# Designing a nanobody against a LAGLIDADG homing endonuclease from Floccifex

Target sequence, possibly a single domain of the protein: MEFAQTKEILNDLLFQYNGNGDTKPGILKVTEAMGGCFYLTYQNEKGKQNIKIDPSQFTCKGTLAKYILNLVF

Starting nanobody (both chains are numbered sequentially): QVQLVESGGGLVQAGGSLRLSCAASGFSSDYIDDHWYRQAPGKEREWVAAILSSKGTTHYADSVKGRFTISRDNAKNTVYLQMNSLKPEDTAVYYCNVLIFENDEDYDHYWGQGTQVTVSS

The predicted pose of the binder on its target:
Amino acid sequence: MEFAQTKEILNDLLFQYNGNGDTKPGILKVTEAMGGCFYLTYQNEKGKQNIKIDPSQFTCKGTLAKYILNLVF
Amino acid sequence: QVQLVESGGGLVQAGGSLRLSCAASGFSSDYIDDHWYRQAPGKEREWVAAILSSKGTTHYADSVKGRFTISRDNAKNTVYLQMNSLKPEDTAVYYCNVLIFENDEDYDHYWGQGTQVTVSS
């Protein structure tokens, strides 16, 4: 997927599923990384996690959203 | 056009039970994730439970484990939250959230308007 399209999806998921607060599963932060990648910070039952998102590994919006939300919830 | 209809809220004494419903219509997809959230006055919105058809699993917040059960009736396209052993701390507006994955190409998300649950001591 393109960098801009990936950014749009990550920011949409952050807005809709924001995990503010220590006990709330959700997405906490999206940051741009070197090489056209992103870092996604999220919270789940295992605590606070940080992962790298490489747009080149995804072809479709639905696949990206499914991957992320299955990690977070 | 997707529609969500929430129901089942009300006033109940501590120790009682309620069953919330979230009926969804207007889509055709095999991949639907359902979440329940709640928000008490002056507090942040709190995640409660999920039934994730994309993973085939159910999940619960620690504060409700053993008391609440999420389930789905696929024939009615309806998700239920069975709430047992209710406590005053469970008092909140409960929201249904639905995430729909359309052929892995795209996704959409929808929120219900909420249903009030009040647990008196």

None of these binders was made or assayed, so every structure and binding effect here is a prediction.

## Step 1: N103G

Problem: Is N103G predicted to help or hurt binding?

Solution: Neither. The binder's N103, in CDR3, has no steady contact with the target. Glycine forms a backbone hydrogen bond to target K66, while binder Y107 loses contact with target G62. The starting design remains the template, meaning the best design so far, on which the next substitution is made.

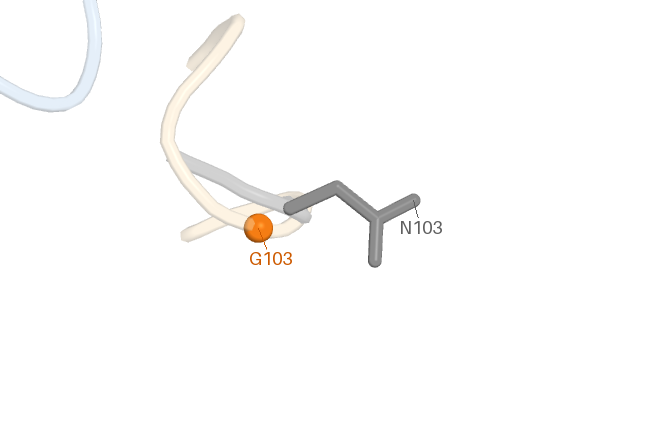
Close-up of N103G, with no target residue near enough to draw; in all close-ups the old side chain is gray, the new one orange and target residues blue. Each close-up shows one of several predicted models, with close polar atoms joined by dashes; the discussion ignores those that don't recur across predictions.

## Step 2: F101I

Problem: What is the expected affinity change for the F101I variant?

Solution: None to speak of. In CDR3, F101 lies against A65 and K66 of a target helix. The smaller, branched isoleucine keeps K66 and trades A65 for G62, which binder Y107 stops touching. One hydrophobic side chain seems to stand in for the other, and the template keeps F101.

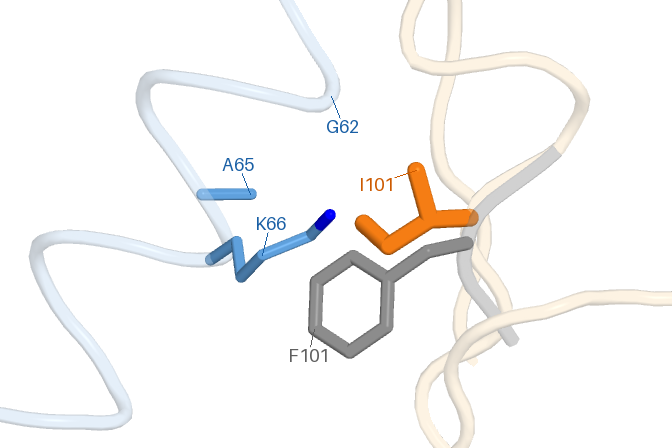
F101I with target G62, A65 and K66.

## Step 3: H109S

Problem: Is H109S modelled as harmful or helpful to the complex?

Solution: Neither; it is roughly neutral. The CDR3 histidine rests against target D12 and Q16, whereas serine hydrogen-bonds to target Q16 and Y17. The new polar contacts may just offset the lost ring packing. The template is unchanged.

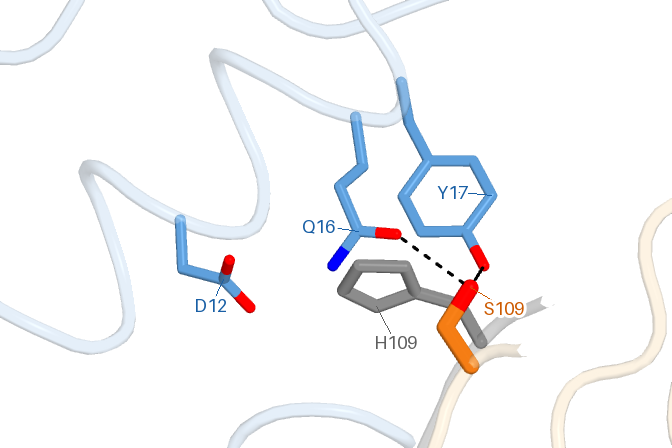
H109S with target D12, Q16 and Y17.

## Step 4: D33L/L52N

Problem: Does D33L/L52N help or hurt predicted binding?

Solution: It helps, and this variant becomes the template. In CDR1, D33 only grazes target N70, but leucine settles against target Y17, L69 and F73, a largely hydrophobic patch that should suit it better than a carboxylate. In CDR2, asparagine keeps the contact L52 had with target F73 and adds a hydrogen bond to target N70.

Nearby, binder D30 gains a salt bridge with target K66, and binder Y31 meets and hydrogen-bonds to target N70. The binder's S54 and N97 lose their hydrogen bonds to target N70 and Y17 respectively, and its W47 leaves target F73. Since the substitutions arrive together, this step cannot divide the credit.

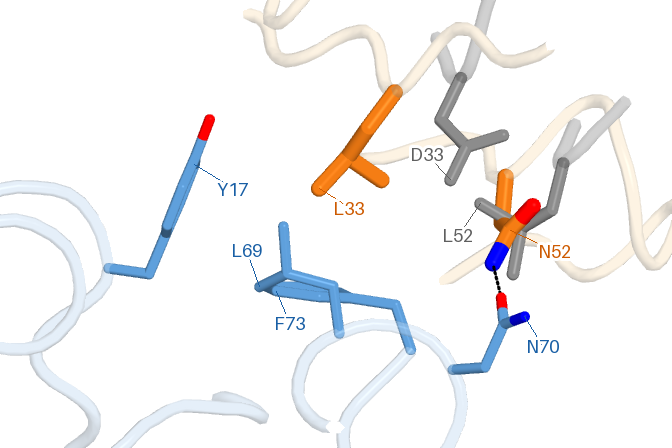
D33L/L52N with target Y17, L69, N70 and F73.

## Step 5: Y107F

Problem: What affinity change is expected for Y107F?

Solution: None to speak of. Y107 in CDR3 touches target I9, L13, K61 and A65 and hydrogen-bonds to target D12. Phenylalanine lacks the hydroxyl and retains only L13 and A65. Binder D62 also leaves target T23, and binder D104 loses a backbone hydrogen bond to target T63. These losses cost surprisingly little, perhaps because the ring's contact with L13 and A65 matters most. The template keeps tyrosine.

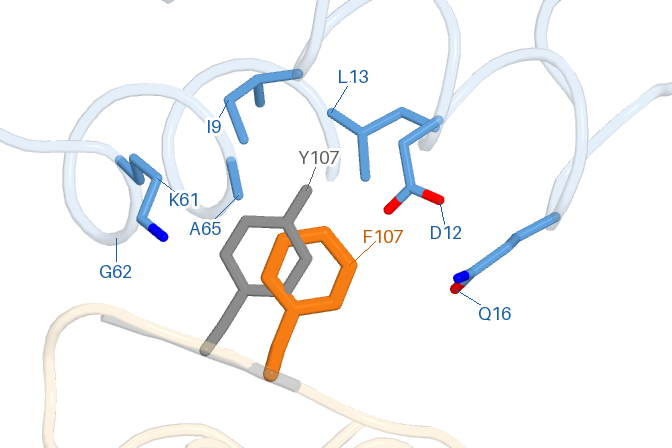
Y107F with target I9, D12, L13, K61 and A65 among the surrounding residues.

## Step 6: E105Q

Problem: Is E105Q predicted to be harmful or helpful to the complex?

Solution: Neither. This CDR3 residue hydrogen-bonds through its backbone to the backbone of target K61 and G62. Glutamine preserves that pairing, which suggests that the negative charge contributes little. E105 stays.

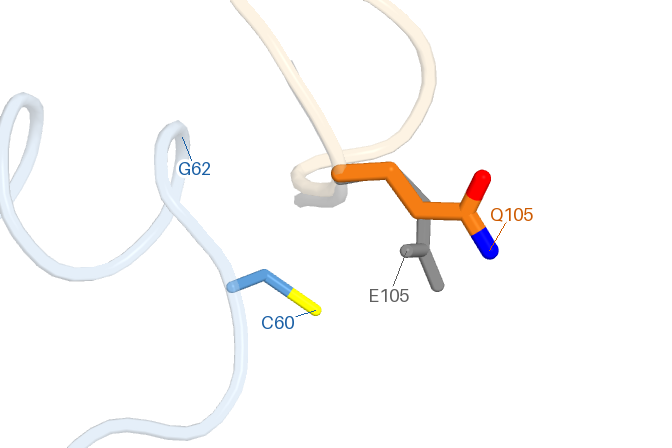
E105Q with target C60 and G62.

## Step 7: H109S

Problem: On the D33L/L52N template, is H109S predicted to help or hurt?

Solution: It helps, and S109 joins the template. Here H109 hydrogen-bonds to target D12 and Y17 and leans on target Q16 and Y17. Serine replaces all this with a hydrogen bond to Q16, and binder D104 loses a backbone hydrogen bond to target T63. The contacts do not explain the gain. The same substitution was neutral in step 3, so its value appears to depend on the rest of the binder.

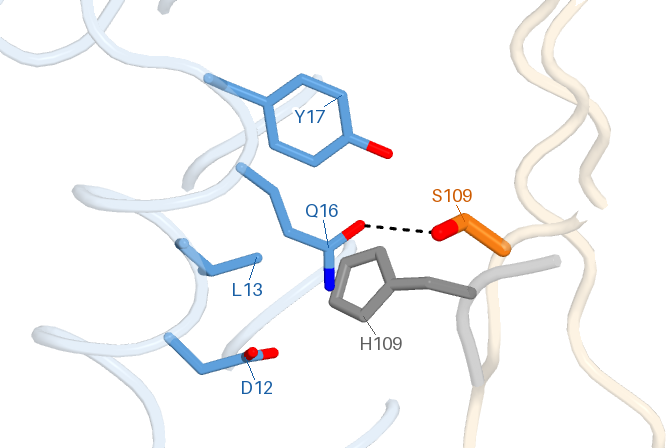
H109S with target D12, L13, Q16 and Y17.

## Step 8: F101I

Problem: With S109 in place, what is the expected affinity change for F101I?

Solution: An increase, and I101 is carried forward. Both side chains touch target G62, A65 and K66, so the visible differences lie elsewhere. Binder E105 gains a backbone hydrogen bond with target K61, and binder Y107 gains packing against target D12. The smaller residue may let CDR3 seat more closely in this template, a benefit not seen in step 2.

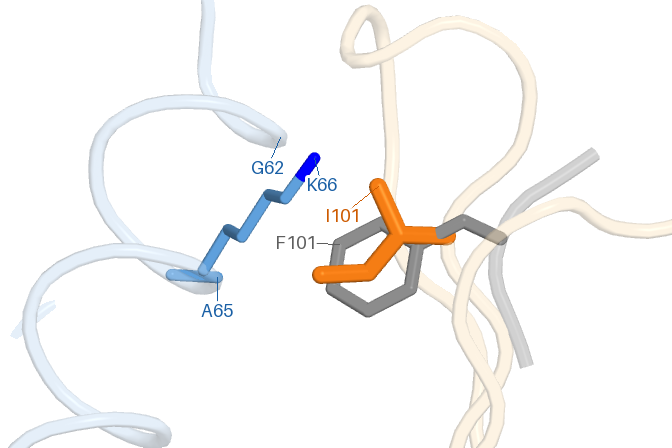
F101I with target G62, A65 and K66.

## Step 9: E105D

Problem: In the model, is E105D harmful or helpful to the complex?

Solution: It is roughly neutral. The shorter acid keeps the backbone pairing with target K61 and G62, although neighboring binder D106 loses its salt bridge to K61. As in step 6, the main chain seems to do the work at this position. The template retains E105.

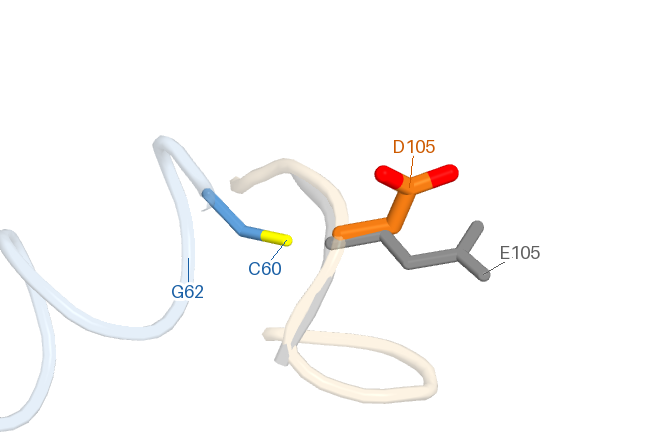
E105D with target C60 and G62.

## Step 10: H59N/L99V

Problem: Does H59N/L99V help or hurt computed binding?

Solution: It hurts badly, and neither substitution is kept. H59 in CDR2 lies against target P25 and F73 and hydrogen-bonds to target E45 and the F73 backbone. Asparagine retains only the bond to that backbone. In CDR3, valine still touches target Y17 and L69, as L99 does.

Binder A50 and N52 lose contact with target F73, and the bridge from binder D106 to target K61 breaks. New contacts from binder W47 to target F73 and from binder N97 to target Y17 do not compensate. The lost histidine contacts are a plausible cause, but the shorter side chain at 99 may share the blame.

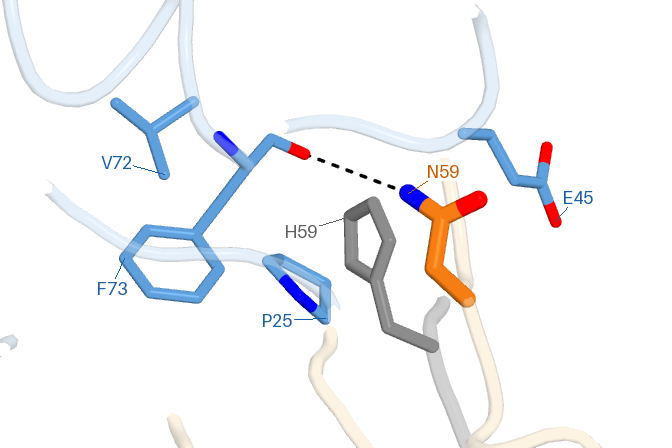
H59N with target P25, E45, V72 and F73.

## Step 11: D108S

Problem: What is the expected affinity change for the D108S variant?

Solution: Essentially none. Neither aspartate nor serine at this CDR3 position holds a steady contact with the target. The salt bridge between binder D106 and target K61 disappears, again without evident cost. D108 remains in the template.

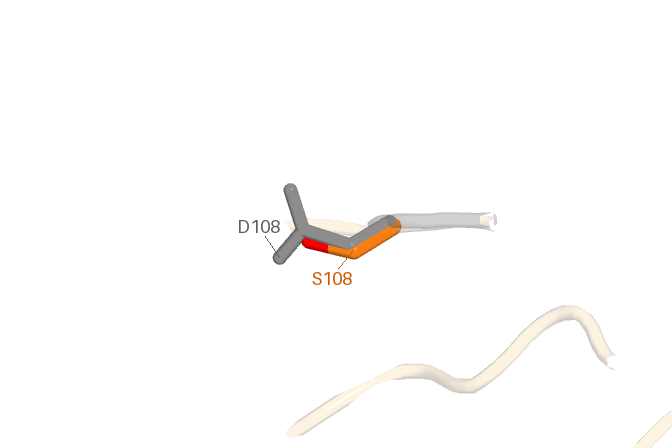
D108S, with no target residue close enough to be drawn.

## Step 12: H59L

Problem: Is H59L predicted to be harmful or helpful to the complex?

Solution: Harmful, so H59 stays. Leucine still touches target F73 but loses target P25, and its side chain cannot hydrogen-bond to target E45 or the F73 backbone. Binder N52 also slips off F73. Hydrophobic bulk alone seems a poor replacement for a ring that both packs and forms hydrogen bonds.

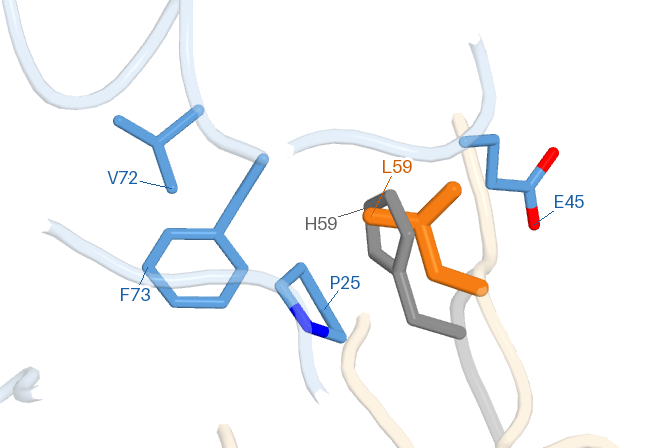
H59L with target P25, E45, V72 and F73.

## Step 13: N52S

Problem: Is N52S expected to help or hurt binding?

Solution: It hurts, and the template keeps N52. Serine stays against target F73 but does not make asparagine's hydrogen bond to target N70. Binder Y31 loses its hold on N70, and binder K55 stops packing there. Binder S54 picks up a hydrogen bond to N70 and binder D30 a salt bridge to target K66, without making up the difference. Asparagine's longer amide side chain probably helps organize the binder around N70.

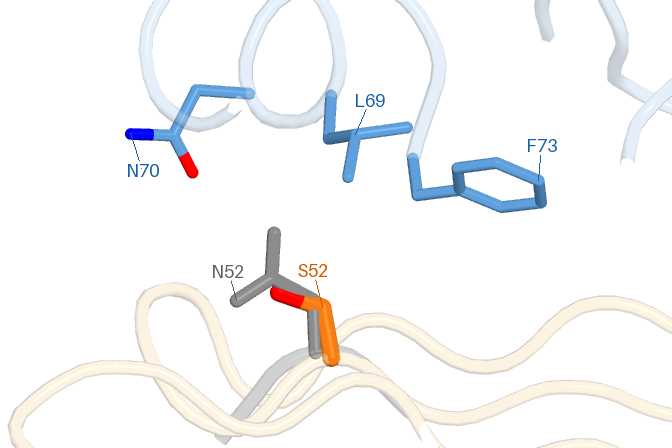
N52S with target L69, N70 and F73.

## Step 14: N52L/I101F

Problem: What affinity change is expected when N52L/I101F restores the starting residues at these positions?

Solution: A decrease, so the template is unchanged. Leucine touches target F73 but cannot hydrogen-bond to target N70, and binder K55 loses its packing against N70 and F73. Phenylalanine keeps target G62, A65 and K66 and extends to target L69, which binder L99 no longer touches. Binder D106 gains packing against target K61. The result agrees with steps 8 and 13, though the share due to each substitution is unknown.

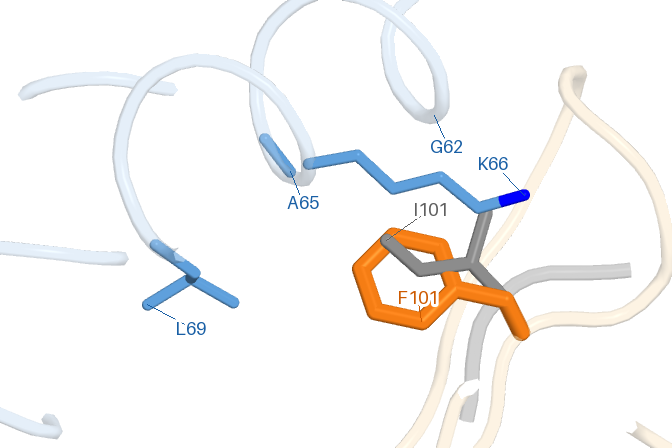
I101F with target G62, A65, K66 and L69.

## Step 15: H59A

Problem: Is H59A modelled as harmful or helpful to the complex?

Solution: Harmful, and it is dropped. Alanine merely brushes target P25 and gives up the contacts with target E45 and F73. A new hydrogen bond from binder N97 to target Y17 does not recover the loss. Together with step 12, this suggests that the site needs both the size and the polarity of histidine.

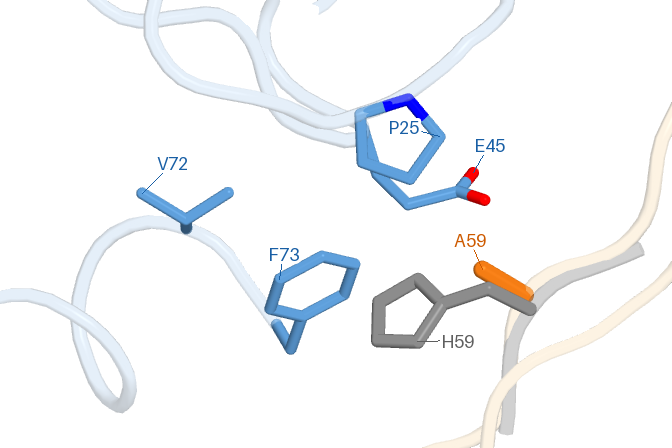
H59A with target P25, E45, V72 and F73.

## Step 16: S109R

Problem: Does S109R help or hurt predicted binding?

Solution: Neither. Arginine exchanges serine's hydrogen bond to target Q16 for packing against that residue and a salt bridge with target D12. Binder Y107 stops packing against D12, so gains and losses may cancel. The position evidently has room for a long side chain, but the template keeps serine.

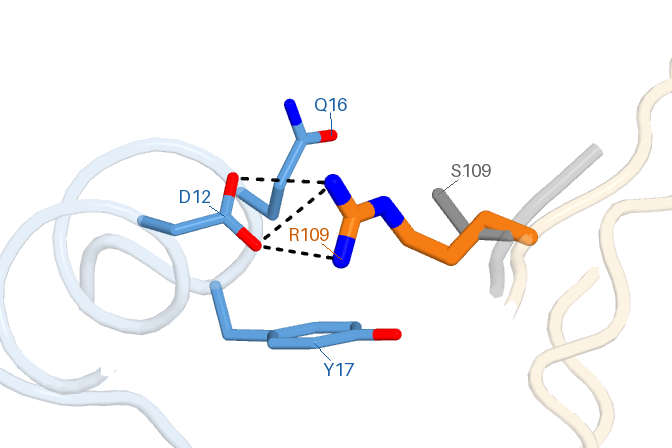
S109R with target D12, Q16 and Y17.

## Step 17: Y31K/L99V

Problem: What is the expected affinity change for the Y31K/L99V variant?

Solution: A large decrease, and both substitutions are discarded. Y31 in CDR1 lies along target K66 and N70 and hydrogen-bonds to N70. Lysine finds no steady partner, perhaps because its charge is unwelcome beside K66. Valine at 99 keeps target Y17 but loses target L69.

The binder's K55, I101 and Y107 also lose packing against target F73, A65 and D12 respectively, while its S54 gains a hydrogen bond to target N70. Both large drops, here and in step 10, involve L99V. That casts suspicion on valine, but it is never tried alone.

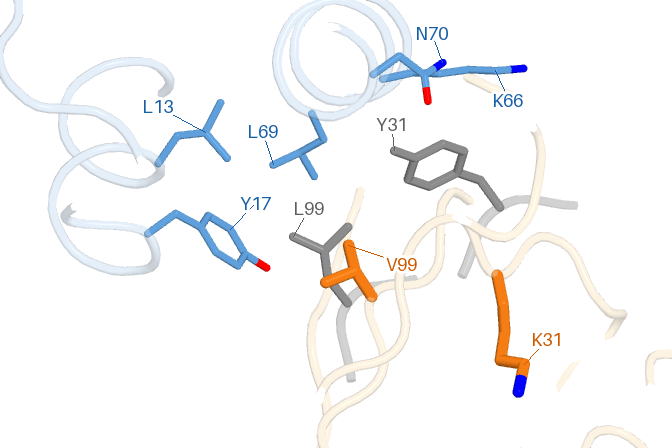
Y31K/L99V with target L13, Y17, K66, L69 and N70.

## Step 18: D106Q

Problem: Is D106Q computed to be harmful or helpful to the complex?

Solution: Neither; it is roughly neutral. The salt bridge from this CDR3 aspartate to target K61 gives way to glancing contact with target K61 and G62. As steps 9 and 11 suggest, the bridge seems dispensable, possibly because water competes for both charges. D106 stays.

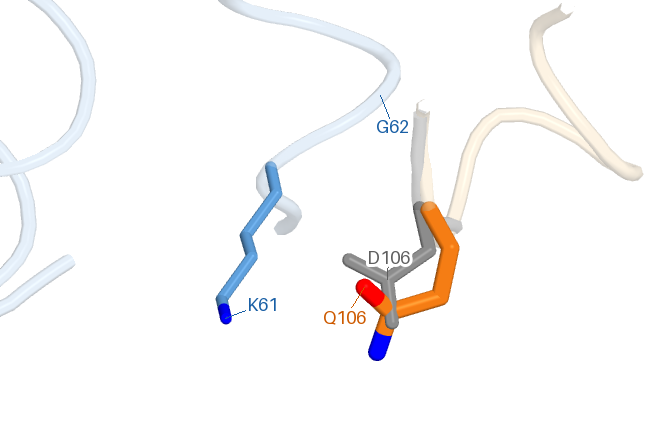
D106Q with target K61 and G62.

## Step 19: D106E

Problem: Is D106E predicted to help or hurt binding?

Solution: Neither. Glutamate keeps the salt bridge with target K61, and its extra length brings no clear benefit. The template retains D106.

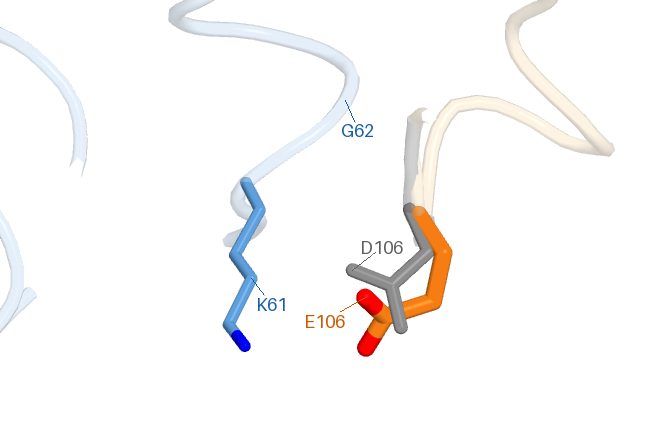
D106E with target K61 and G62.

## The final design

The best design is the template from step 8, carrying D33L/L52N/F101I/H109S. It is predicted to bind far better than the starting nanobody, and its interface is modelled with confidence.

Final sequence: QVQLVESGGGLVQAGGSLRLSCAASGFSSDYILDHWYRQAPGKEREWVAAINSSKGTTHYADSVKGRFTISRDNAKNTVYLQMNSLKPEDTAVYYCNVLIIENDEDYDSYWGQGTQVTVSS

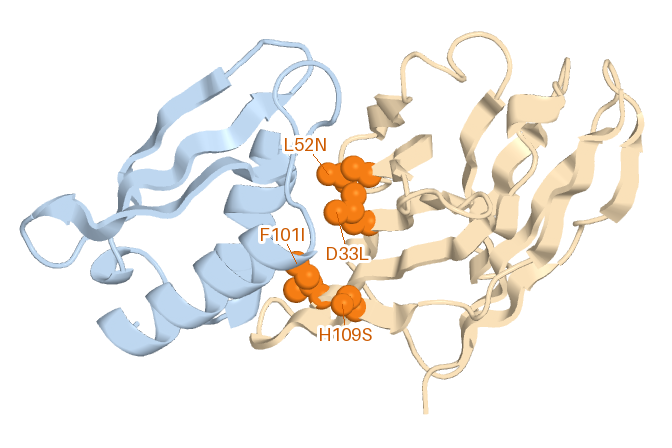
The whole final complex, with the target pale blue, the binder pale orange and the side chains that differ from the start as orange spheres.

## What this target wants from a binder

The predictions favor hydrophobic cover for target Y17, L69 and F73, supplied by the binder's L33 and L99, although neither leucine is varied alone. Around that patch they favor side chains that both pack and hydrogen-bond. Binder H59 spans target P25, E45 and F73, while binder N52 and Y31 engage target N70. The clearest single-substitution evidence supports histidine at 59 and asparagine at 52.

In the binder's CDR3, the predictions favor isoleucine over phenylalanine at 101, against target G62, A65 and K66, and serine over histidine at 109, where arginine does about as well as serine. Both preferences appear only after other substitutions are in place. Either tyrosine or phenylalanine serves at 107, against target L13 and A65. Binder D104 and E105 pair with the target backbone from K61 to T63, and the side chains tried at 103, 105, 106 and 108 make little difference.

The predictions argue against leucine or alanine at binder position 59, serine at 52, and the combinations H59N/L99V, Y31K/L99V and N52L/I101F. They give little reason to pursue salt bridges to target D12 or K61, and more reason to preserve the close fit around target L69, N70 and F73.